Interviewer: The target is a DUF2442 domain-containing protein from Bacteroidota: MKNIIPYLKSATALPGYNLLVEFEDGIKGMIDLSAWKGKGVFQYWNDENNFKHFTITSDKKIEWNEDIDMDPDAFYLKLIGKTFEEYAGNKQLLRYSD

The starting nanobody, numbered sequentially, is: QVQLQESGGGLVQAGGSLRLSCAASGSVSGLNFMGWYRQAPGKEREFVATISLRGRTGYADSVKGRFTISRDNAKNTVYLQMNSLKPEDTAVYYCAVSEGFIGRSVEAAEYWGQGTQVTVSS

Here is the predicted structure of the unmutated complex.
């Protein structure tokens, strides 16, 4: 796959189980994860300090523990309001025009 | 609301191959996680394989090296190529997706298909 979504640059926990995320192309926004709190393995987040303590891995995923990780690519698409197909097609065109 | 339609199950002899497909439709923008799970008679549903939007994969140890997950993001379709099938692989295989998380746990899945039967005879 030649077209990739920009990698996550930073993430900051905010009140109410929100993450403020910024991607390497400068896209920034808030992602609400509160719907997951208390469900199964996400009972780990019932202690809000556990929600706040995550790692951005070397391959740019967000990881809370061995059971809870996420790939933030879908968050990027949500923030820009595009499907992956729409984004991948546009990125190919932009890439060639550089 | 997301609807999932599995296909490709069936009866196959040990050592054989099958390819499962699952198409997601409805409100499918931003599906972060697509995966396969299975449930054998009398057992709990278990993780088989997962694939992220970017193509990162994970596999249960019992299928590693024999099964390959892939996805076509333009079609919101996930596939499971199952090779070197064993009688122990007999189960109902479920497609699952999530907008939120990419994870190996059953709780990460938001939407489930109805399942497709895979039967491996000796």
């Amino acid at each position: 796959m030649k077209n990739i979504i920009p990698y996550l640059k930073s993430a900051t926990a905010l009140p109410g189980y929100n993450l403020l995320v910024e991607f390497e192309d400068g896209i920034k926004g808030m992602i609400d994860l509160s719907a997951w709190k208390g469900k199964g393995v996400f009972q780990y987040w019932n202690d809000e300090n556990n929600f706040k303590h995550f790692t951005i891995t070397s391959d740019k995923k967000i990881e809370w523990n061995e059971d809870i990780d996420m790939d933030p690519d879908a968050f990027y698409l949500k923030l820009i309001g595009k499907t992956f197909e729409e984004y991948a097609g546009n990125k190919q065109l932009l890439r060639y025009s550089d | 609301q997301v609807q999932l339609q599995e296909s490709g199950g069936g009866l196959v002899q040990a050592g054989g191959s099958l390819r499962l497909s699952c198409a997601a439709s409805g409100s499918v923008s931003g599906l972060n996680f697509m995966g396969w799970y299975r449930q054998a008679p009398g057992k709990e549903r278990e993780f088989v394989a997962t694939i992220s939007l970017r193509g990162r994969t994970g596999y249960a140890d019992s299928v590693k090296g024999r099964f390959t997950i892939s996805r076509d993001n333009a079609k919101n379709t996930v596939y499971l190529q199952m090779n070197s099938l064993k009688p122990e692989d007999t189960a109902v295989y479920y497609c699952a997706v999530s907008e939120g998380f990419i994870g190996r746990s059953v709780e990460a899945a938001e939407y489930w298909g109805q399942g497709t039967q895979v039967t491996v005879s000796s």

Designer: Every structure and outcome here reflects a prediction model's view of the interface rather than a laboratory measurement.

Interviewer: The first candidate has phenylalanine in place of Leu53, glutamine in place of Glu99, aspartate in place of Ser105 and arginine in place of Glu107. How does it fare?

Designer: It scores below the starting design, which remains the incumbent. Originally, the binder's Leu53 rests against target Phe84, and its Glu107 against target Gly40. The candidate has no reliable placement, so its contacts cannot identify a culprit.

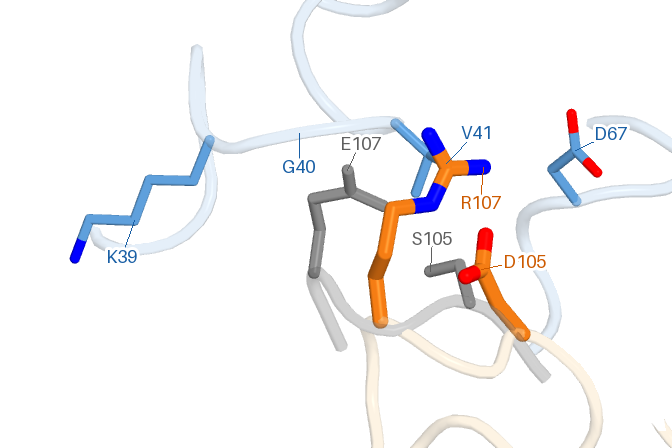
Arginine in place of Glu107 and aspartate in place of Ser105 near target Gly40 and Val41, with old side chains gray, new ones orange and target residues blue. In every panel, a dashed line is a polar contact in that particular model; the discussion ignores those that don't recur across predictions.

Interviewer: What about valine in place of Asn32, arginine in place of Leu53, glutamine in place of Arg54 and phenylalanine in place of Arg56?

Designer: Predicted binding is reduced, and the pose is uncertain. The incumbent's Arg54 forms a salt bridge with target Asp73, and its Arg56 with target Asp59 and Asp71. Removing both charges from this acidic patch may be costly, though the other substitutions could matter too.

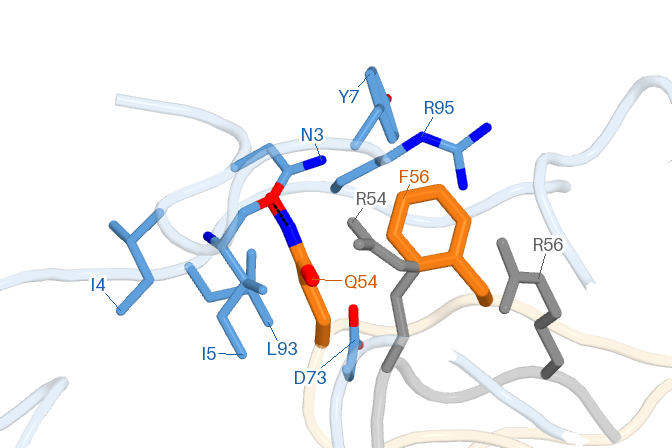
Glutamine in place of Arg54 and phenylalanine in place of Arg56, with target Ile5, Tyr7 and Asp73.

Interviewer: And just serine in place of Arg54?

Designer: Predicted binding is essentially unchanged, so the incumbent stays. Arginine's salt bridge to target Asp73 and hydrogen bond to the target's Ile5 backbone disappear. Serine hydrogen-bonds to Asp73 through both side chain and backbone, which may compensate.

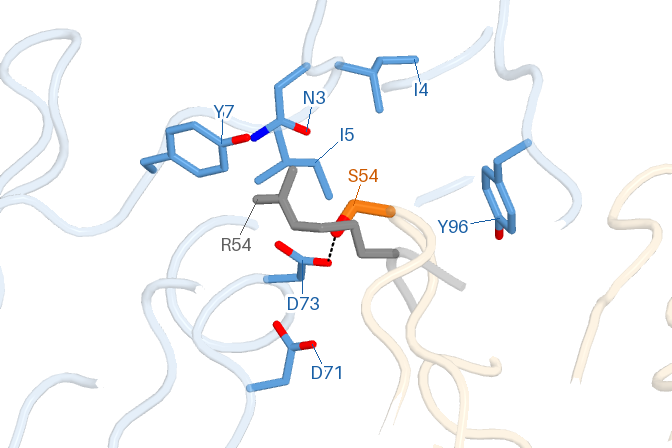
Serine in place of Arg54, with target Ile5, Tyr7 and Asp73.

Interviewer: Suppose we put glutamine in place of Asn32, isoleucine in place of Ser52 and valine in place of Ile102?

Designer: That is computed to be unfavorable. The binder's Asn32 and Ser52 both hydrogen-bond to target Asp71, and larger side chains might disturb that arrangement. Without a trustworthy pose, this remains conjecture.

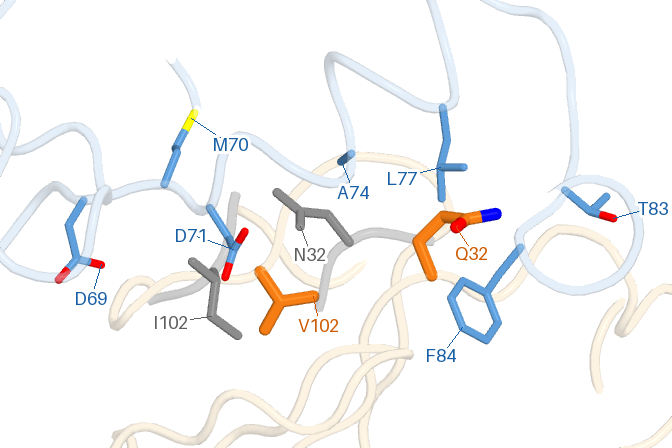
Valine in place of Ile102 and glutamine in place of Asn32, with target Met70, Asp71 and Ala74.

Interviewer: How does isoleucine in place of Leu53 compare?

Designer: It scores level with the incumbent and is not kept. Both side chains lie against target Phe84, suggesting that either greasy shape suits the aromatic ring.

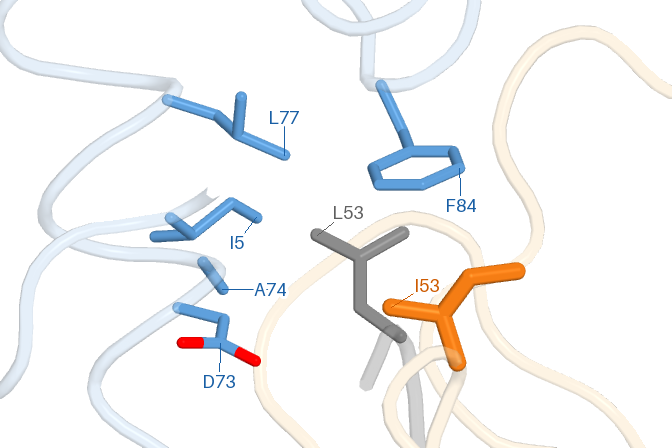
Isoleucine in place of Leu53, with target Leu77 and Phe84.

Interviewer: What happens with serine in place of Glu99?

Designer: The modelled interface is about as good, and the incumbent stands. The glutamate only grazes target Ala74, and serine makes no lasting contact. Binder Ser52 loses its hydrogen bond to target Asp71, apparently at little cost.

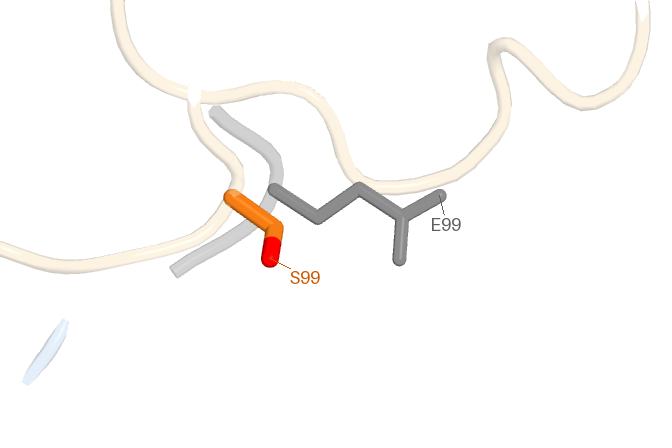
Serine in place of Glu99, with the old binder laid onto the new pose and no target residue close enough to draw.

Interviewer: And aspartate in place of Leu53?

Designer: This candidate is expected to be a weaker binder. No dependable pose emerges, but a charged carboxylate is plausibly a poor replacement for leucine against the target's nonpolar Phe84.

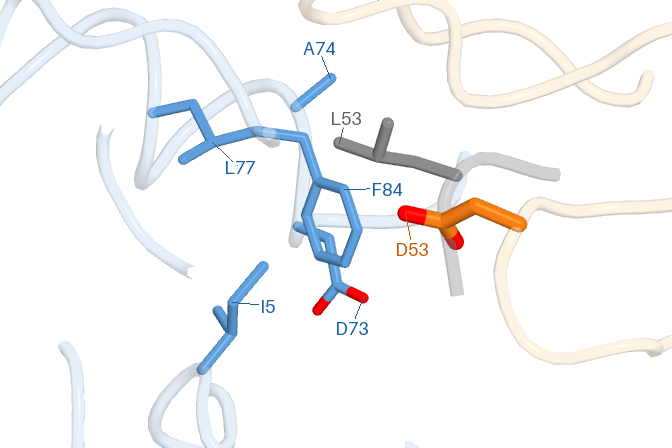
Aspartate in place of Leu53, with target Asp73, Leu77 and Phe84.

Interviewer: What does serine in place of Ile102 do?

Designer: The modelled interface improves, making this the incumbent. Isoleucine leans on target Met70, whereas serine forms a backbone-to-backbone hydrogen bond with target Asp69. Binder Gly100 pairs similarly with target Asp71, and binder Glu99 gains a salt bridge to target Lys78, although Ser52 loses its bond to Asp71. The smaller residue may let CDR3, the binder's third recognition loop, settle closer.

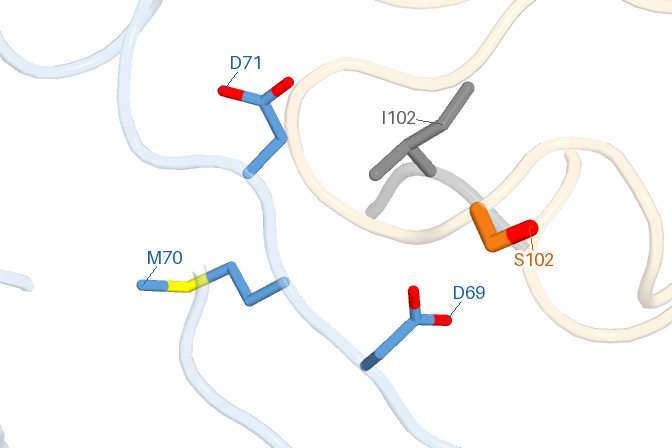
Serine in place of Ile102, with target Asp69, Met70 and Asp71.

Interviewer: On that background, what about serine in place of Arg54?

Designer: Now it scores below the incumbent and is dropped. Arginine here bonds to the target backbone at Ile5 and Pro6 and pairs with Asp73. Serine hydrogen-bonds to Asp73, but the pose shifts and binder Asn32 loses its hold on target Asp71. The same substitution seems to depend on its surroundings.

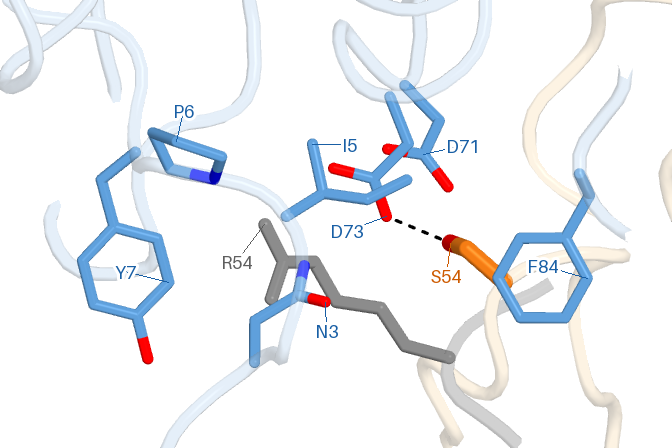
Serine in place of Arg54, with target Ile5, Pro6 and Asp73.

Interviewer: How about proline in place of Phe101?

Designer: Predicted binding is improved, and the proline is carried forward. Phenylalanine reaches widely across a hydrophobic patch of the target. Proline keeps target Leu33, Trp36 and Phe42 while giving up Trp45, Ile68 and Met70, and binder Ser52 regains its bond to target Asp71. Proline's ring restricts the backbone, so it may hold the loop in a suitable shape.

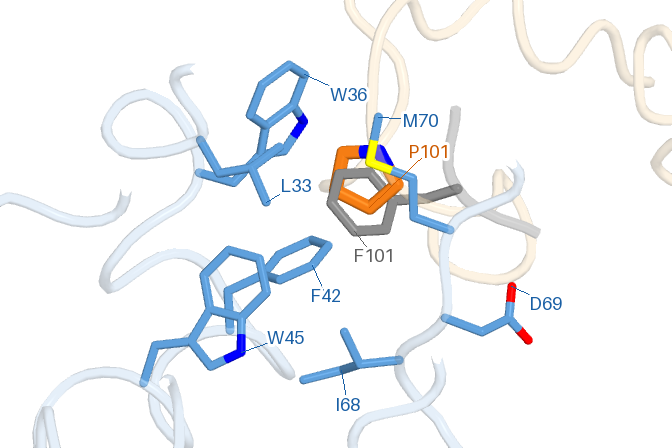
Proline in place of Phe101, with target Leu33, Trp36, Phe42 and Met70.

Interviewer: Take asparagine in place of Gly30, aspartate in place of Asn32, isoleucine in place of Leu53 and serine in place of Arg54. What is the result?

Designer: Together they score above the incumbent and replace it. The pose shifts, and binder Ser54 trades arginine's salt bridge for hydrogen bonds to target Asn3 and Asp73. Binder Ser52 switches from target Asp71 to Asp73, while Ile53 meets target Phe84. Position 32 loses its bond to the target's Asp71 backbone. The hydroxyls gathered around Asp73 may help, but no substitution can be credited individually.

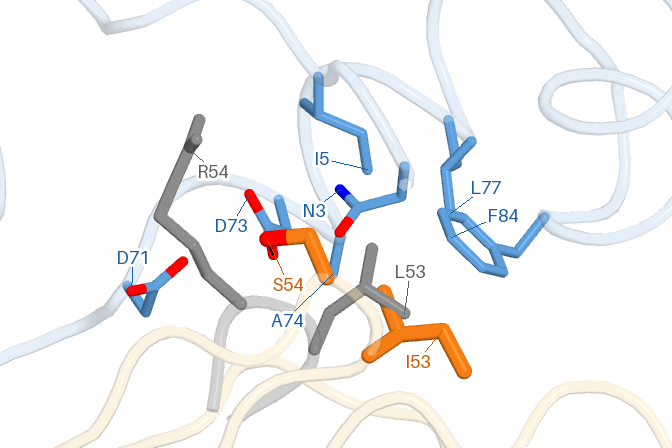
Serine in place of Arg54 and isoleucine in place of Leu53, with target Asn3, Asp73 and Phe84.

Interviewer: Then serine in place of Asn30, threonine in place of Ser54 and aspartate in place of Glu110?

Designer: The modelled interface deteriorates sharply. Binder Thr54 still hydrogen-bonds to target Asp73, but serine's backbone bond to it and its bond to target Asn3 are gone. The pose moves, and binder Ser52 also releases Asp73. Threonine's extra methyl may crowd the site, though it is not tested alone.

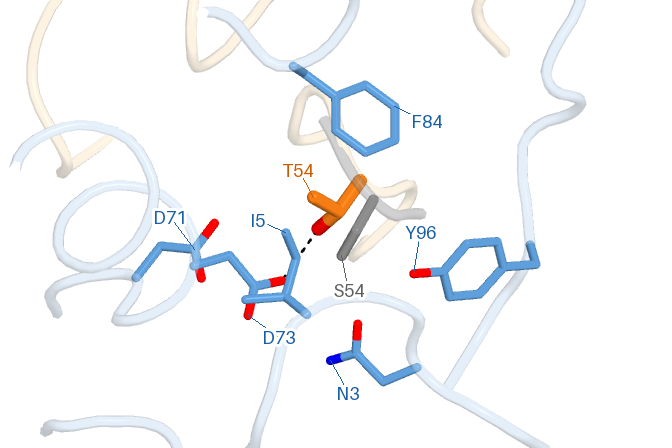
Threonine in place of Ser54, with target Asn3, Ile5 and Asp73.

Interviewer: What about isoleucine in place of Leu31?

Designer: It scores far below the incumbent. Neither side chain touches the target consistently, so the contacts do not explain this. Perhaps leucine supports the shape of CDR1.

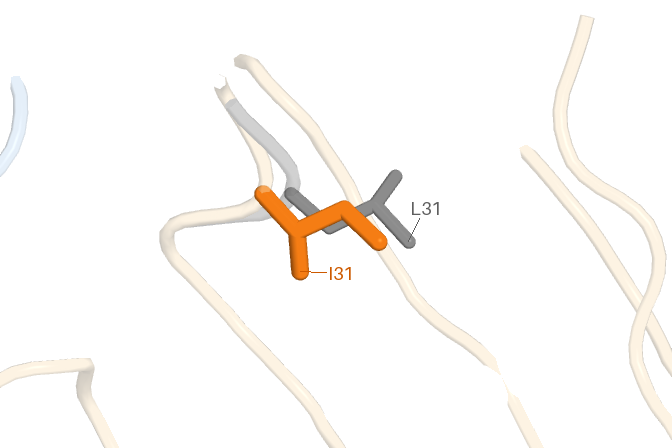
Isoleucine in place of Leu31, with no target residue close enough to draw.

Interviewer: And isoleucine in place of Pro101?

Designer: Predicted binding is greatly reduced. Isoleucine retains proline's current contacts with target Trp36 and Met70, but not Ala74 or Phe75, and binder Arg104 loses a hydrogen bond to the target's Glu66 backbone. With phenylalanine also scoring below proline, loop shape seems more important here than hydrophobic bulk.

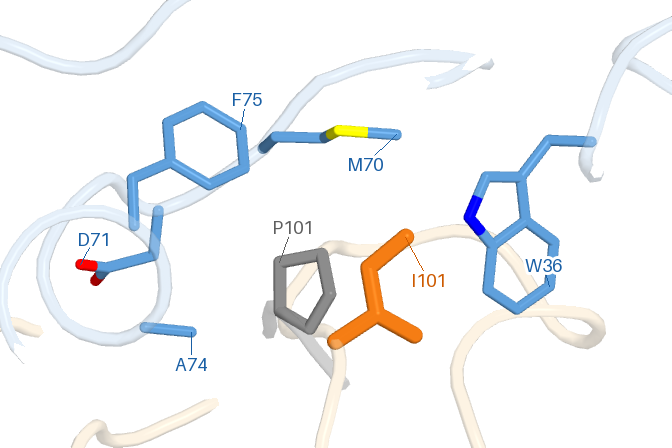
Isoleucine in place of Pro101, with target Trp36, Met70, Ala74 and Phe75.

Interviewer: Consider alanine in place of Ser52, phenylalanine in place of Gly100 and lysine in place of Arg104.

Designer: That combination is computed to be highly unfavorable, and its pose is unresolved. The incumbent's Ser52 hydrogen-bonds to target Asp73, which alanine's side chain cannot do. Its Arg104 forms salt bridges with target Glu63 and Asp69; lysine keeps the charge but offers fewer hydrogen-bond donors. Either change, or the bulk at position 100, could be responsible.

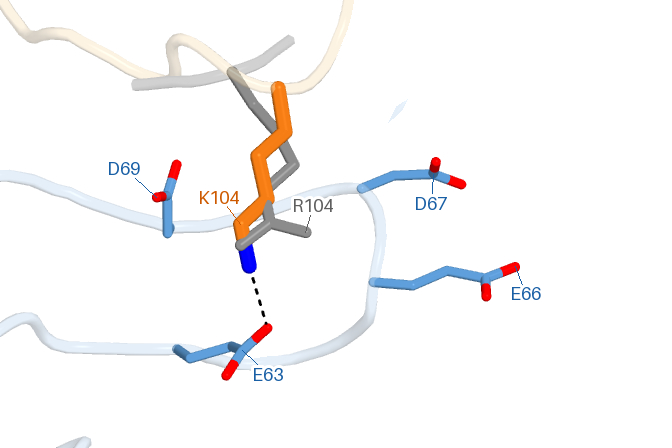
Lysine in place of Arg104, with target Glu63, Glu66, Asp67 and Asp69.

Interviewer: What comes of serine in place of Asp32, leucine in place of Ile53, alanine in place of Gly55 and valine in place of Gly100?

Designer: A much weaker binder is expected, with no convincing placement. In the incumbent, Asp32 touches target Ala74 and Ile53 touches target Phe84. The glycines make little or no contact, but may permit backbone turns that larger residues resist. The causes cannot be separated.

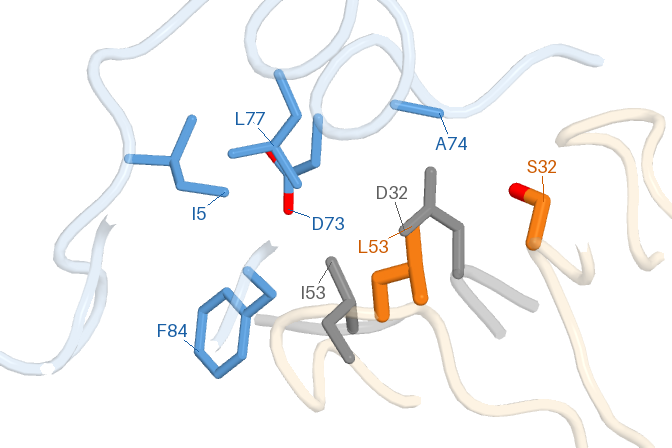
Leucine in place of Ile53 and serine in place of Asp32, with target Ala74, Leu77 and Phe84.

Interviewer: How about threonine in place of Val28, leucine in place of Asp32 and leucine in place of Phe33?

Designer: The modelled interface improves, and this candidate becomes the incumbent. Binder Leu32 reaches target Leu77 as well as Ala74, a nonpolar surface that plausibly suits leucine better than aspartate. Binder Leu33 gains contact with target Asp71, while Thr28 has no steady partner. Binder Ser29 and Asn30 now hydrogen-bond to the target backbone at Glu85 and Phe84, respectively. The gain belongs to the group.

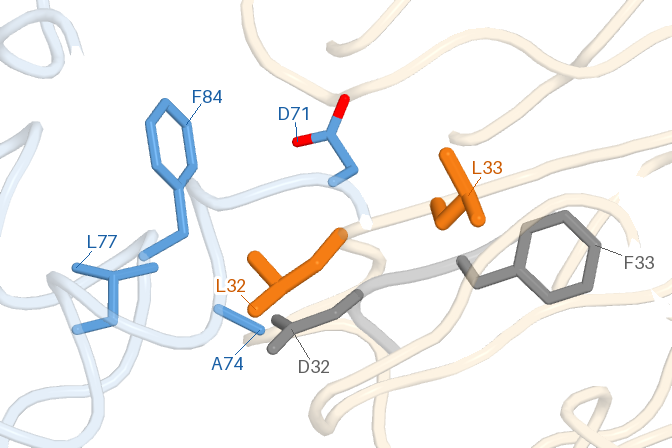
Leucine in place of both Asp32 and Phe33, with target Asp71, Ala74 and Leu77.

Interviewer: And threonine in place of Ser29, threonine in place of Ser54, asparagine in place of Ser102 and arginine in place of Gly103?

Designer: Predicted binding is reduced. Binder Arg103 gains salt bridges to target Asp69 and Asp71, but sits near the target's like-charged Lys61. Binder Asn102 lacks serine's backbone pairing with Asp71, and Thr54 again loses the hydrogen bond to target Asn3. Those costs may outweigh the new salt bridges.

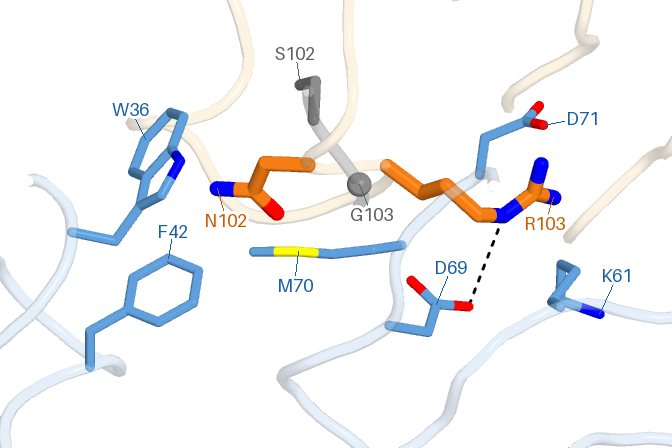
Arginine in place of Gly103 and asparagine in place of Ser102, with target Lys61, Asp69 and Asp71.

Interviewer: Which design comes out best overall?

Designer: The incumbent, carrying Thr28, Asn30, Leu32, Leu33, Ile53, Ser54, Pro101 and Ser102. It scores far above the start, with a confidently predicted interface: QVQLQESGGGLVQAGGSLRLSCAASGSTSNLLLMGWYRQAPGKEREFVATISISGRTGYADSVKGRFTISRDNAKNTVYLQMNSLKPEDTAVYYCAVSEGPSGRSVEAAEYWGQGTQVTVSS

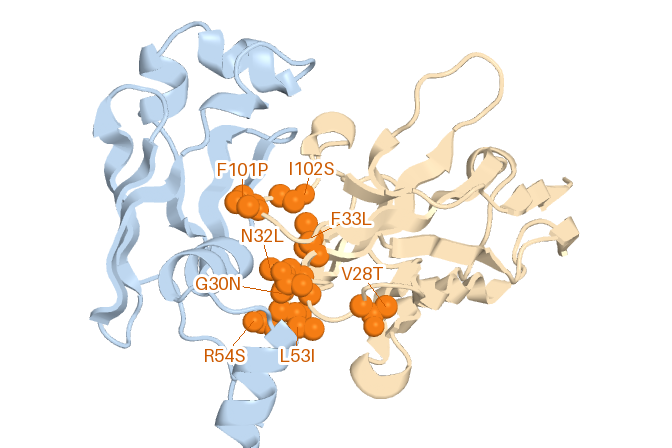
The final complex, with the target pale blue, the binder pale orange and side chains that differ from the start as orange spheres.

Interviewer: What does this target want from a binder?

Designer: The predictions favor polar partners for its acidic stretch: binder Ser52 and Ser54 at target Asp73, Arg56 at Asp71 and Asp73, and Arg104 at Asp69. Serine's value at position 54 depends on context. They favor aliphatic side chains at binder position 32, against target Ala74 and Leu77, and at position 53, against Phe84. In CDR3, they prefer proline at 101, beside target Trp36 and Phe75, and a small serine at 102, whose backbone pairs with target Asp71.

They disfavor aspartate at binder position 53 and isoleucine at 31 or 101. Threonine at 54 and replacements for Gly100 also look risky, although these appear only alongside other substitutions.